The target is a cupin type-2 domain-containing protein from Bacteria, and the binder is a nanobody; residues are numbered sequentially along each chain.

Target sequence: MKKCVDYFKEAEFLEEALNKVTHIKTEELGSDVYYFKSGQVLDFHRHKSDQIFFVLKGEGTFYLEDQDGNTEQYDVRPGFSMLAPKTVWHKLVNTGSDELIAVQVTYLPTDLEQKK

Starting nanobody, the first reference: EVQLVESGGGLVQPGGSLRLSCAASGVTGSITLVGWFRQAPGKGREFVATHFSDDYTSRTNYADSVKGRFTISRDNAGNSVYLQMNSLRAEDTAVYYCLFVVHNGESPTGTYHYWGQGTQVTVSS

Every structure here is a computed model, and every effect on binding is a prediction drawn from how a structure prediction model judged the interface, not a laboratory measurement.

## L33F/D54N/Y56N

This variant changes L33 in CDR1 to phenylalanine, and D54 and Y56 in CDR2 to asparagine. It is predicted to render the binder far less potent at binding the target than the reference, which stays in place. In the reference, L33 rests against target S38 and G39, D54 hydrogen-bonds to Y63 and forms a salt bridge with K91, and Y56 lies against F44 and Y63. The model cannot place the variant with confidence, so there are no new contacts to compare. One plausible factor is charge: asparagine is neutral and cannot keep the salt bridge to K91. The three edits cannot be judged separately.

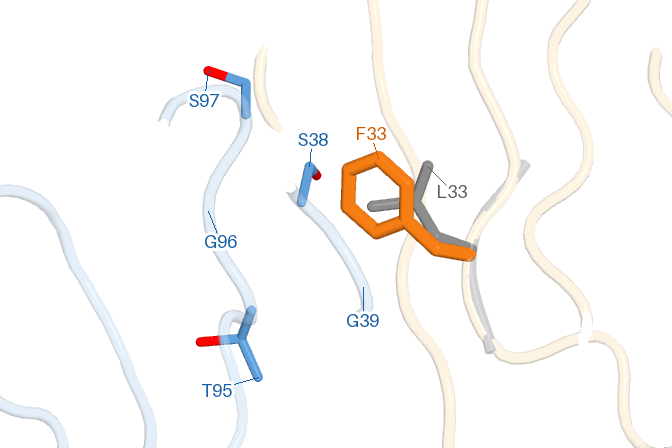
L33F laid onto the earlier design's pose, with the old side chain in gray, the new one in orange and target residues S38, G39, T95, G96 and S97 in blue. Here and below, any dashes link polar atoms that lie close in one sampled model; the text follows the consensus of the predictions, so the two can differ.

## Y56R

This variant replaces the CDR2 tyrosine Y56 with arginine. If tested, it is expected to come out ahead of the reference, and it becomes the new reference. Y56 lies against target F44 and Y63. R56 keeps both contacts and adds a salt bridge with E65, although it also sits close to K115, another positive charge. Elsewhere, P108 loses its packing on D43 and H113 its packing on E15, while T111 gains a backbone hydrogen bond to Q40. The likely benefit is opposite charge: arginine can pair with E65, which tyrosine cannot do.

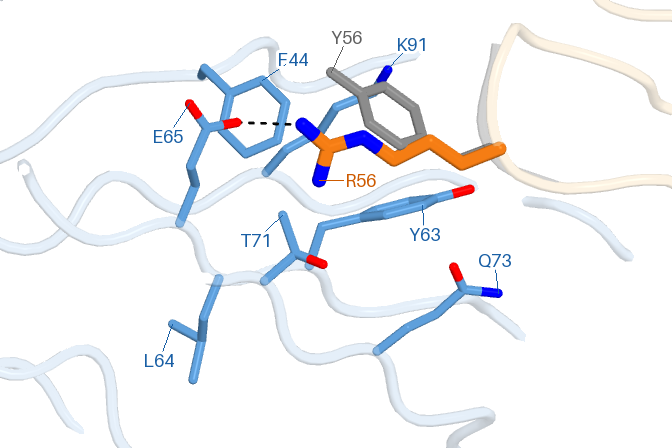
Y56R, shown with target residues F44, Y63, L64, E65, T71, Q73 and K91.

## T109F

Here T109, in CDR3, becomes phenylalanine. For this binder, the edit is predicted to hinder binding, so the reference is unchanged. T109 shares a backbone-to-backbone hydrogen bond with target L18 and also packs against it. F109 keeps both and reaches K20 and L42 as well. On contacts alone this looks like a gain, so the contacts do not explain the result. Phenylalanine is much bulkier than threonine, and the cost of fitting it in may outweigh the extra touching surface.

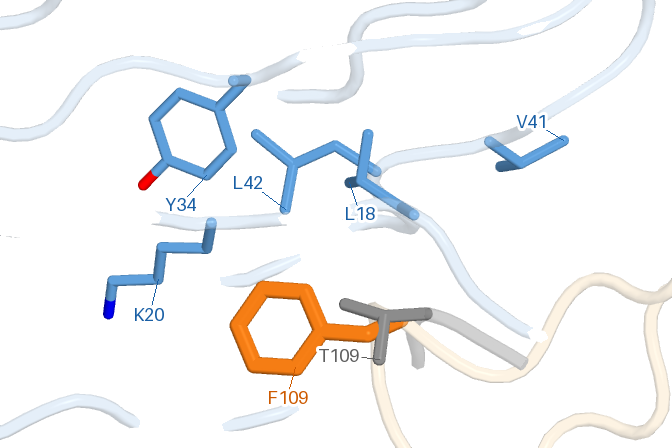
T109F, shown with target residues L18, K20, Y34, V41 and L42.

## Y112F

This variant turns Y112, near the end of CDR3, into phenylalanine, which removes only a hydroxyl group. It may leave the binder about as potent as the reference, by prediction, and it is not carried forward. Y112 packs against target E16, and F112 does the same. The model shows no hydrogen bond from the tyrosine side chain to the target, which probably explains why losing the hydroxyl matters so little.

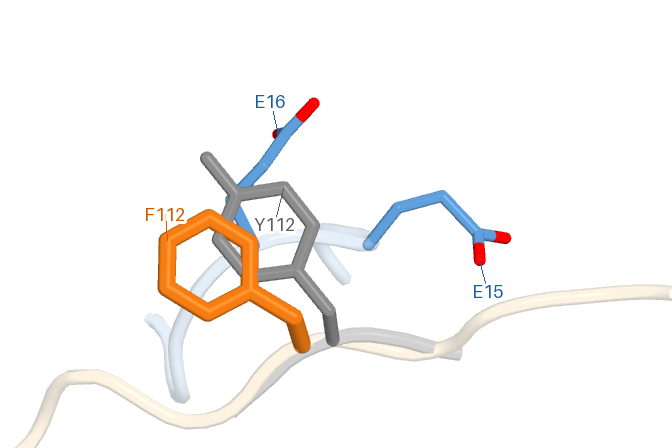
Y112F, shown with target residues E15 and E16.

## F52Y/R56K/V101R

Three edits arrive together: F52Y and R56K in CDR2, and V101R in CDR3. If tested, the variant is expected to come out far behind the reference, which stays. In the reference, F52 packs on target V93 and T95, R56 packs on F44 and Y63 while pairing with E65, and V101 packs on G39. The variant has no reliable predicted placement, so its own contacts are unknown. V101R does put a large, charged side chain where a small, nonpolar one touched G39, which may be part of the trouble, but the edits are not separated here.

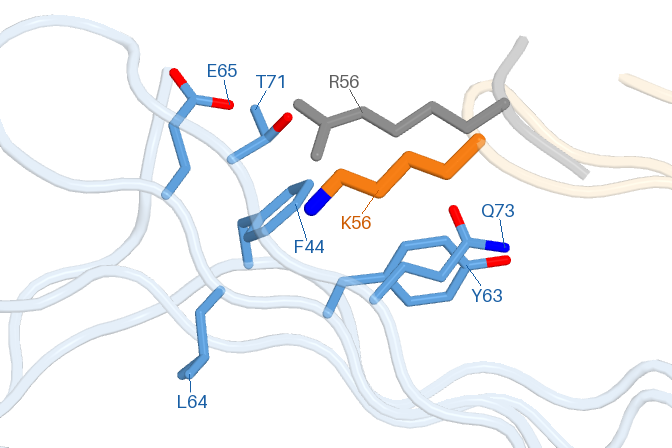
R56K laid onto the earlier design's pose, shown with target residues F44, Y63, L64, E65, T71 and Q73.

## V101S/T109F

T109F returns, now alongside V101S, also in CDR3. For this binder, the pair is predicted to hinder binding, and the reference stays. V101 packs on target G39; S101 instead hydrogen-bonds to the backbone of G39. F109 keeps its L18 contacts and again adds K20 and L42. T109F was also predicted to be worse alone, so its bulk may be enough to account for the result. Whatever V101S contributes, it does not bring the variant level with the reference.

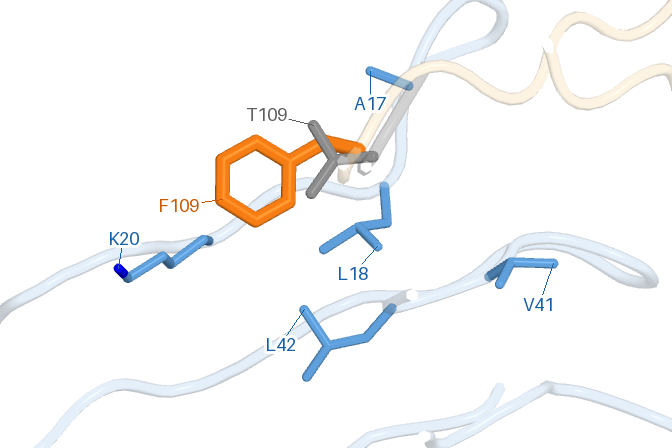
T109F in the paired variant, shown with target residues A17, L18, K20, V41 and L42.

## F52I/T109I

This variant places isoleucine at two sites, F52 in CDR2 and T109 in CDR3. It may render the binder far less potent than the reference, by prediction, so nothing carries forward. F52 packs on target V93 and T95, and T109 contacts L18 through both backbone and side chain. The model finds no dependable pose for the variant, so what replaces those contacts is unknown. Isoleucine lacks the flat aromatic ring of F52, a possible loss against V93 and T95, but the data do not say which edit does the damage.

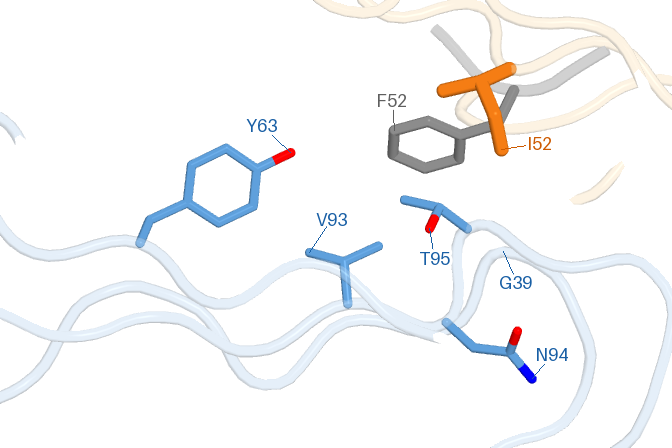
F52I laid onto the earlier design's pose, shown with target residues G39, Y63, V93, N94 and T95.

## P108I/H113R

Both edits fall in CDR3: P108 becomes isoleucine and H113 becomes arginine. If tested, this variant should come out ahead of the reference, according to the model, and it becomes the new reference. P108 packs on target Q114; I108 packs on L42, D43, H45 and Q114, and the backbone bond to D43 survives. R113 keeps the hydrogen bonds of H113 to E15 and S38 and adds a salt bridge with E15, though it sits near the like-charged K37. R56 meanwhile loses its contacts with F44, Y63 and E65. Broader nonpolar contact at 108 and the new charge pair at 113 may both help; their shares are unknown.

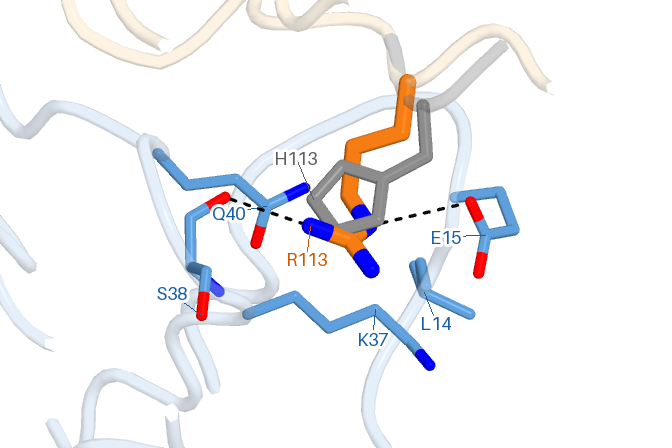
H113R, shown with target residues L14, E15, K37, S38 and Q40.

## T50P/S107E/Y112M

This variant combines T50P in CDR2 with S107E and Y112M in CDR3. For this binder, the set is predicted to hinder binding strongly, and the reference stays. T50 has only slight contact with target G96 and S97, which P50 loses. Residue 107 grazes Q114 before and after, and M112 still packs on E16. Away from the edits, T57 loses a hydrogen bond to Y63, R59 its packing on T95, and H103 a hydrogen bond to D43. Those losses fit a weaker interface, but they do not show which edit causes them.

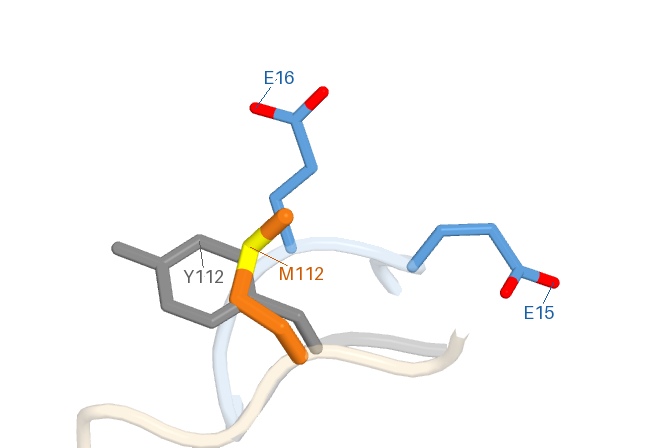
Y112M, shown with target residues E15 and E16.

## T57I/S58D/R113H

Here T57I and S58D alter CDR2, while R113H restores the original histidine in CDR3. The variant may render the binder about as potent as the reference, by prediction, and the reference is kept. T57 hydrogen-bonds to target Y63 and Q73; I57 packs on T61 and T95 instead. Residue 58 has no steady target contact either way. H113 gives up the salt bridge with E15, while R56 regains its pairing with E65. One charge pair lost and another regained may roughly balance, though the individual effects stay hidden.

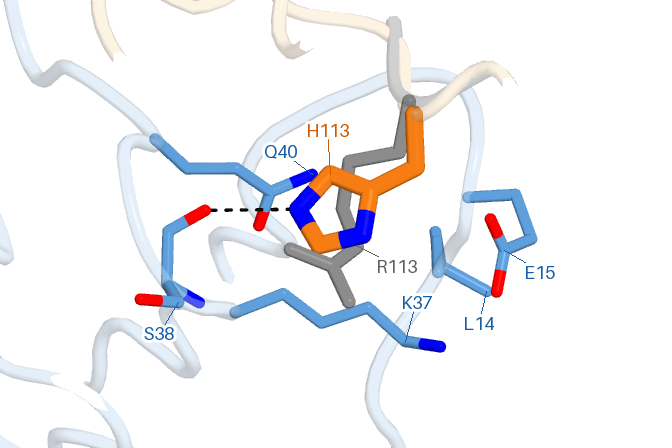
R113H, shown with target residues L14, E15, K37, S38 and Q40.

## T50K/T109D

This variant puts lysine at T50 in CDR2 and aspartate at T109 in CDR3. If tested, it is expected to come out far behind the reference, which is unchanged. K50 gains packing on target G96 and S97 and a hydrogen bond to the backbone of T95, but N61 loses its own bond to that backbone. D109 keeps both the backbone bond and the packing at L18. The contact list therefore does not account for so large a drop. A charged aspartate against nonpolar L18 is a poor match and may contribute.

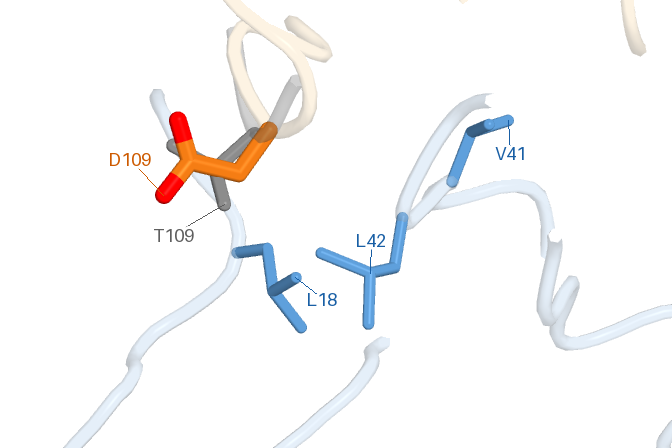
T109D, shown with target residues L18, V41 and L42.

## T57I

T57I now appears alone, swapping a polar CDR2 threonine for a nonpolar isoleucine. For this binder, the edit is predicted to help binding, and it joins the reference. T57 hydrogen-bonds to target Y63 and Q73. I57 gives those up and packs on T61 and Y63, while D54 and R56 also gain packing on Y63, and R56 on F44. R59 loses its contact with T95. Greater nonpolar contact around Y63 probably outweighs the lost hydrogen bonds. The same edit only drew level when joined by S58D and R113H, which suggests that something in that pair offsets it.

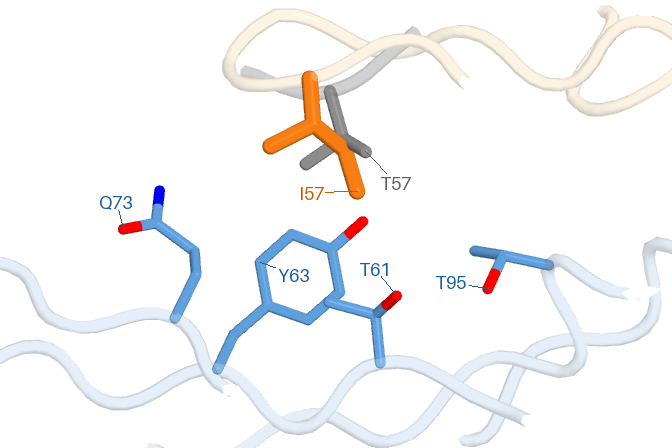
T57I, shown with target residues T61, Y63, Q73 and T95.

## L33G/L99G/Y112H

Two leucines, L33 in CDR1 and L99 in CDR3, become glycine, and Y112 in CDR3 becomes histidine. The variant may render the binder far less potent than the reference, by prediction, so the reference stays. L33 packs on target S38 and G39, and G33 has no steady contact. L99 touches nothing on the target before or after. H112 still packs on E16 and adds a hydrogen bond to its backbone. T32 also loses its bond to the backbone of G39. Glycine has no side chain to cover S38 and G39, a likely part of the loss, though the edits came together.

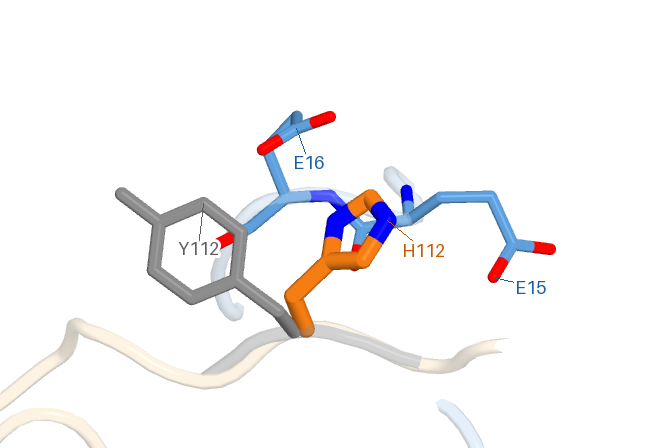
Y112H, shown with target residues E15 and E16.

## F52Y/I108L/R113W

This variant makes F52Y in CDR2, and I108L and R113W in CDR3. If tested, it should come out ahead of the reference, the model predicts, and it becomes the new reference. Y52 keeps the packing on target V93 and T95 and adds a hydrogen bond to Y63. L108 holds the same contacts as I108. W113 loses the salt bridge with E15 but also the proximity of like charge to K37; it packs on E15, K37 and S38 and keeps the hydrogen bonds to E15 and S38. Tryptophan's large aromatic surface may suit this spot, but this variant alone cannot assign the gain.

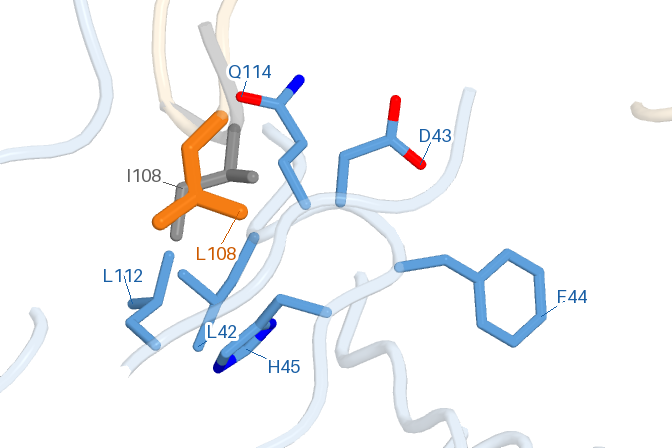
I108L, shown with target residues L42, D43, F44, H45, L112 and Q114.

## W113D

W113 in CDR3 becomes aspartate. For this binder, the edit is predicted to hinder binding, and the reference keeps its tryptophan. W113 packs on target E15, K37 and S38 and hydrogen-bonds to E15 and S38. D113 forms a salt bridge with K37 but loses all of those contacts and brings its negative charge close to E15. Nearby, T109 loses its backbone bond to L18 and T111 its backbone bond to A17. Repulsion from E15 and the loss of a large side chain probably outweigh one new charge pair.

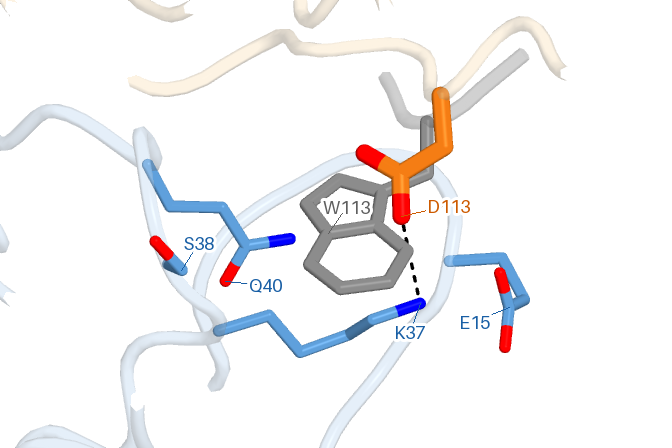
W113D, shown with target residues E15, K37, S38 and Q40.

## T32R/R56H

This variant changes T32 in CDR1 to arginine and R56 in CDR2 to histidine. It may render the binder far less potent than the reference, by prediction, and is set aside. T32 hydrogen-bonds to the backbone of target G39; R32 trades that for a salt bridge with D43. R56 packs on F44, Y63, T71 and Q73 and pairs with E65. H56 keeps only F44 and Y63 and gains a hydrogen bond to K91. Y52 and D54 also lose their hydrogen bonds to Y63. The shorter histidine's loss of the E65 salt bridge may matter, but T32R is a confounder.

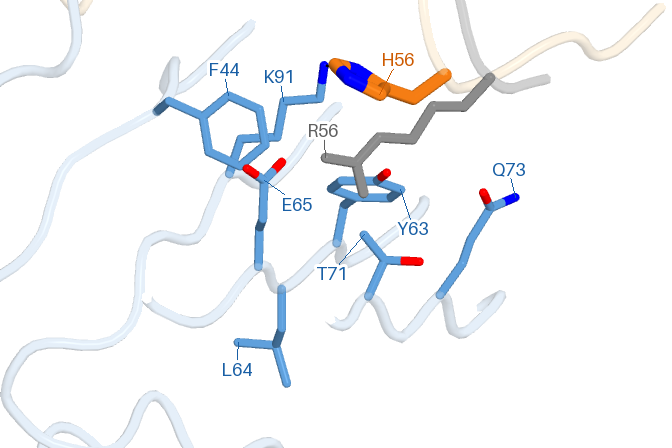
R56H, shown with target residues F44, Y63, L64, E65, T71, Q73 and K91.

## L108I

L108 in CDR3 goes back to isoleucine, by itself. If tested, this variant is expected to come out about level with the reference, which keeps leucine. Both side chains pack on target L42, D43, H45 and Q114, and both versions keep the backbone bond to D43. The two residues are nonpolar and the same size, differing only in where they branch, which fits the near-tie.

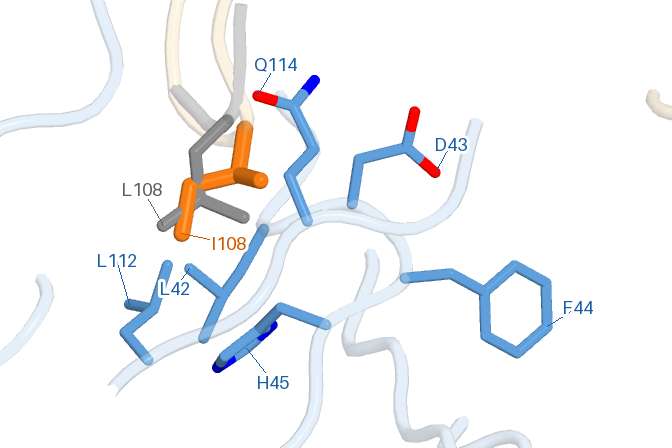
L108I, shown with target residues L42, D43, F44, H45, L112 and Q114.

## Y52F

Y52 in CDR2 returns to phenylalanine, again by itself. For this binder, the edit is predicted to be roughly binding-neutral, and the reference keeps tyrosine. Y52 packs on target V93 and T95 and hydrogen-bonds to Y63. F52 retains the packing but loses that bond, while R56 gains one to Q73. The aromatic ring, common to both, is probably what counts most here.

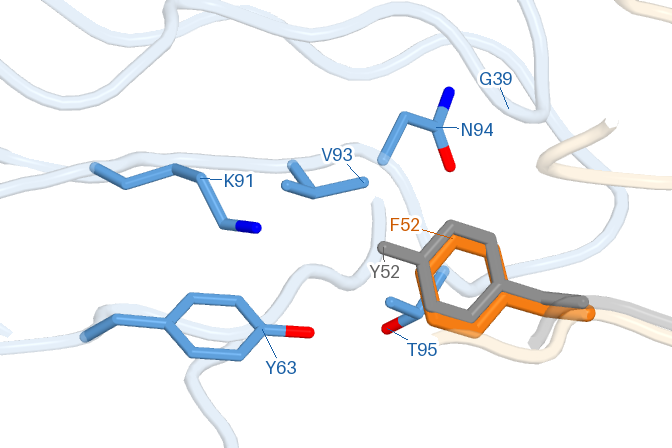
Y52F, shown with target residues G39, Y63, K91, V93, N94 and T95.

## The overall best

The best design is the reference set by F52Y/I108L/R113W. Relative to the starting nanobody it carries F52Y, Y56R, T57I, P108L and H113W. It is predicted to bind far better than the start, and the model places its interface with confidence.

Best design: EVQLVESGGGLVQPGGSLRLSCAASGVTGSITLVGWFRQAPGKGREFVATHYSDDRISRTNYADSVKGRFTISRDNAGNSVYLQMNSLRAEDTAVYYCLFVVHNGESLTGTYWYWGQGTQVTVSS

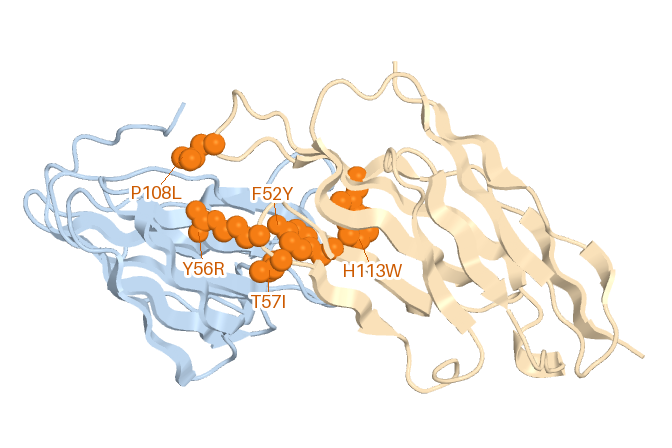
The whole final complex, with the target in pale blue, the binder in pale orange and the side chains that differ from the start as orange spheres.

## What this target wants from a binder

The predictions favor a CDR2 that combines charge with nonpolar surface. Position 56 favors arginine, which pairs with target E65 while lying against F44 and Y63; lysine and histidine appear only in poor combinations, so their own effects remain uncertain. Position 57 favors isoleucine against T61 and Y63. Position 52 accepts phenylalanine or tyrosine against V93 and T95, while isoleucine there is doubtful. D54, facing K91 and Y63, is best left alone.

In CDR3, position 108 accepts leucine or isoleucine equally against L42, D43, H45 and Q114. Position 113 favors tryptophan beside E15, K37 and S38. Because reverting 52 or 108 alone costs little, tryptophan is the likeliest source of the gain in the variant that introduced it. Aspartate is a poor choice there, beside the negative E15. At 109, a small threonine by L18 is the safe choice: phenylalanine is predicted to be worse, and isoleucine and aspartate appear only in variants that do badly. Position 112 needs a side chain that packs on E16, and phenylalanine serves as well as tyrosine.

In CDR1, keeping L33 against S38 and G39 and T32 bonded to G39 looks prudent, though both were changed only alongside other edits. More broadly, added contacts do not guarantee a better prediction: bulk at 109 gains neighbors and still loses ground.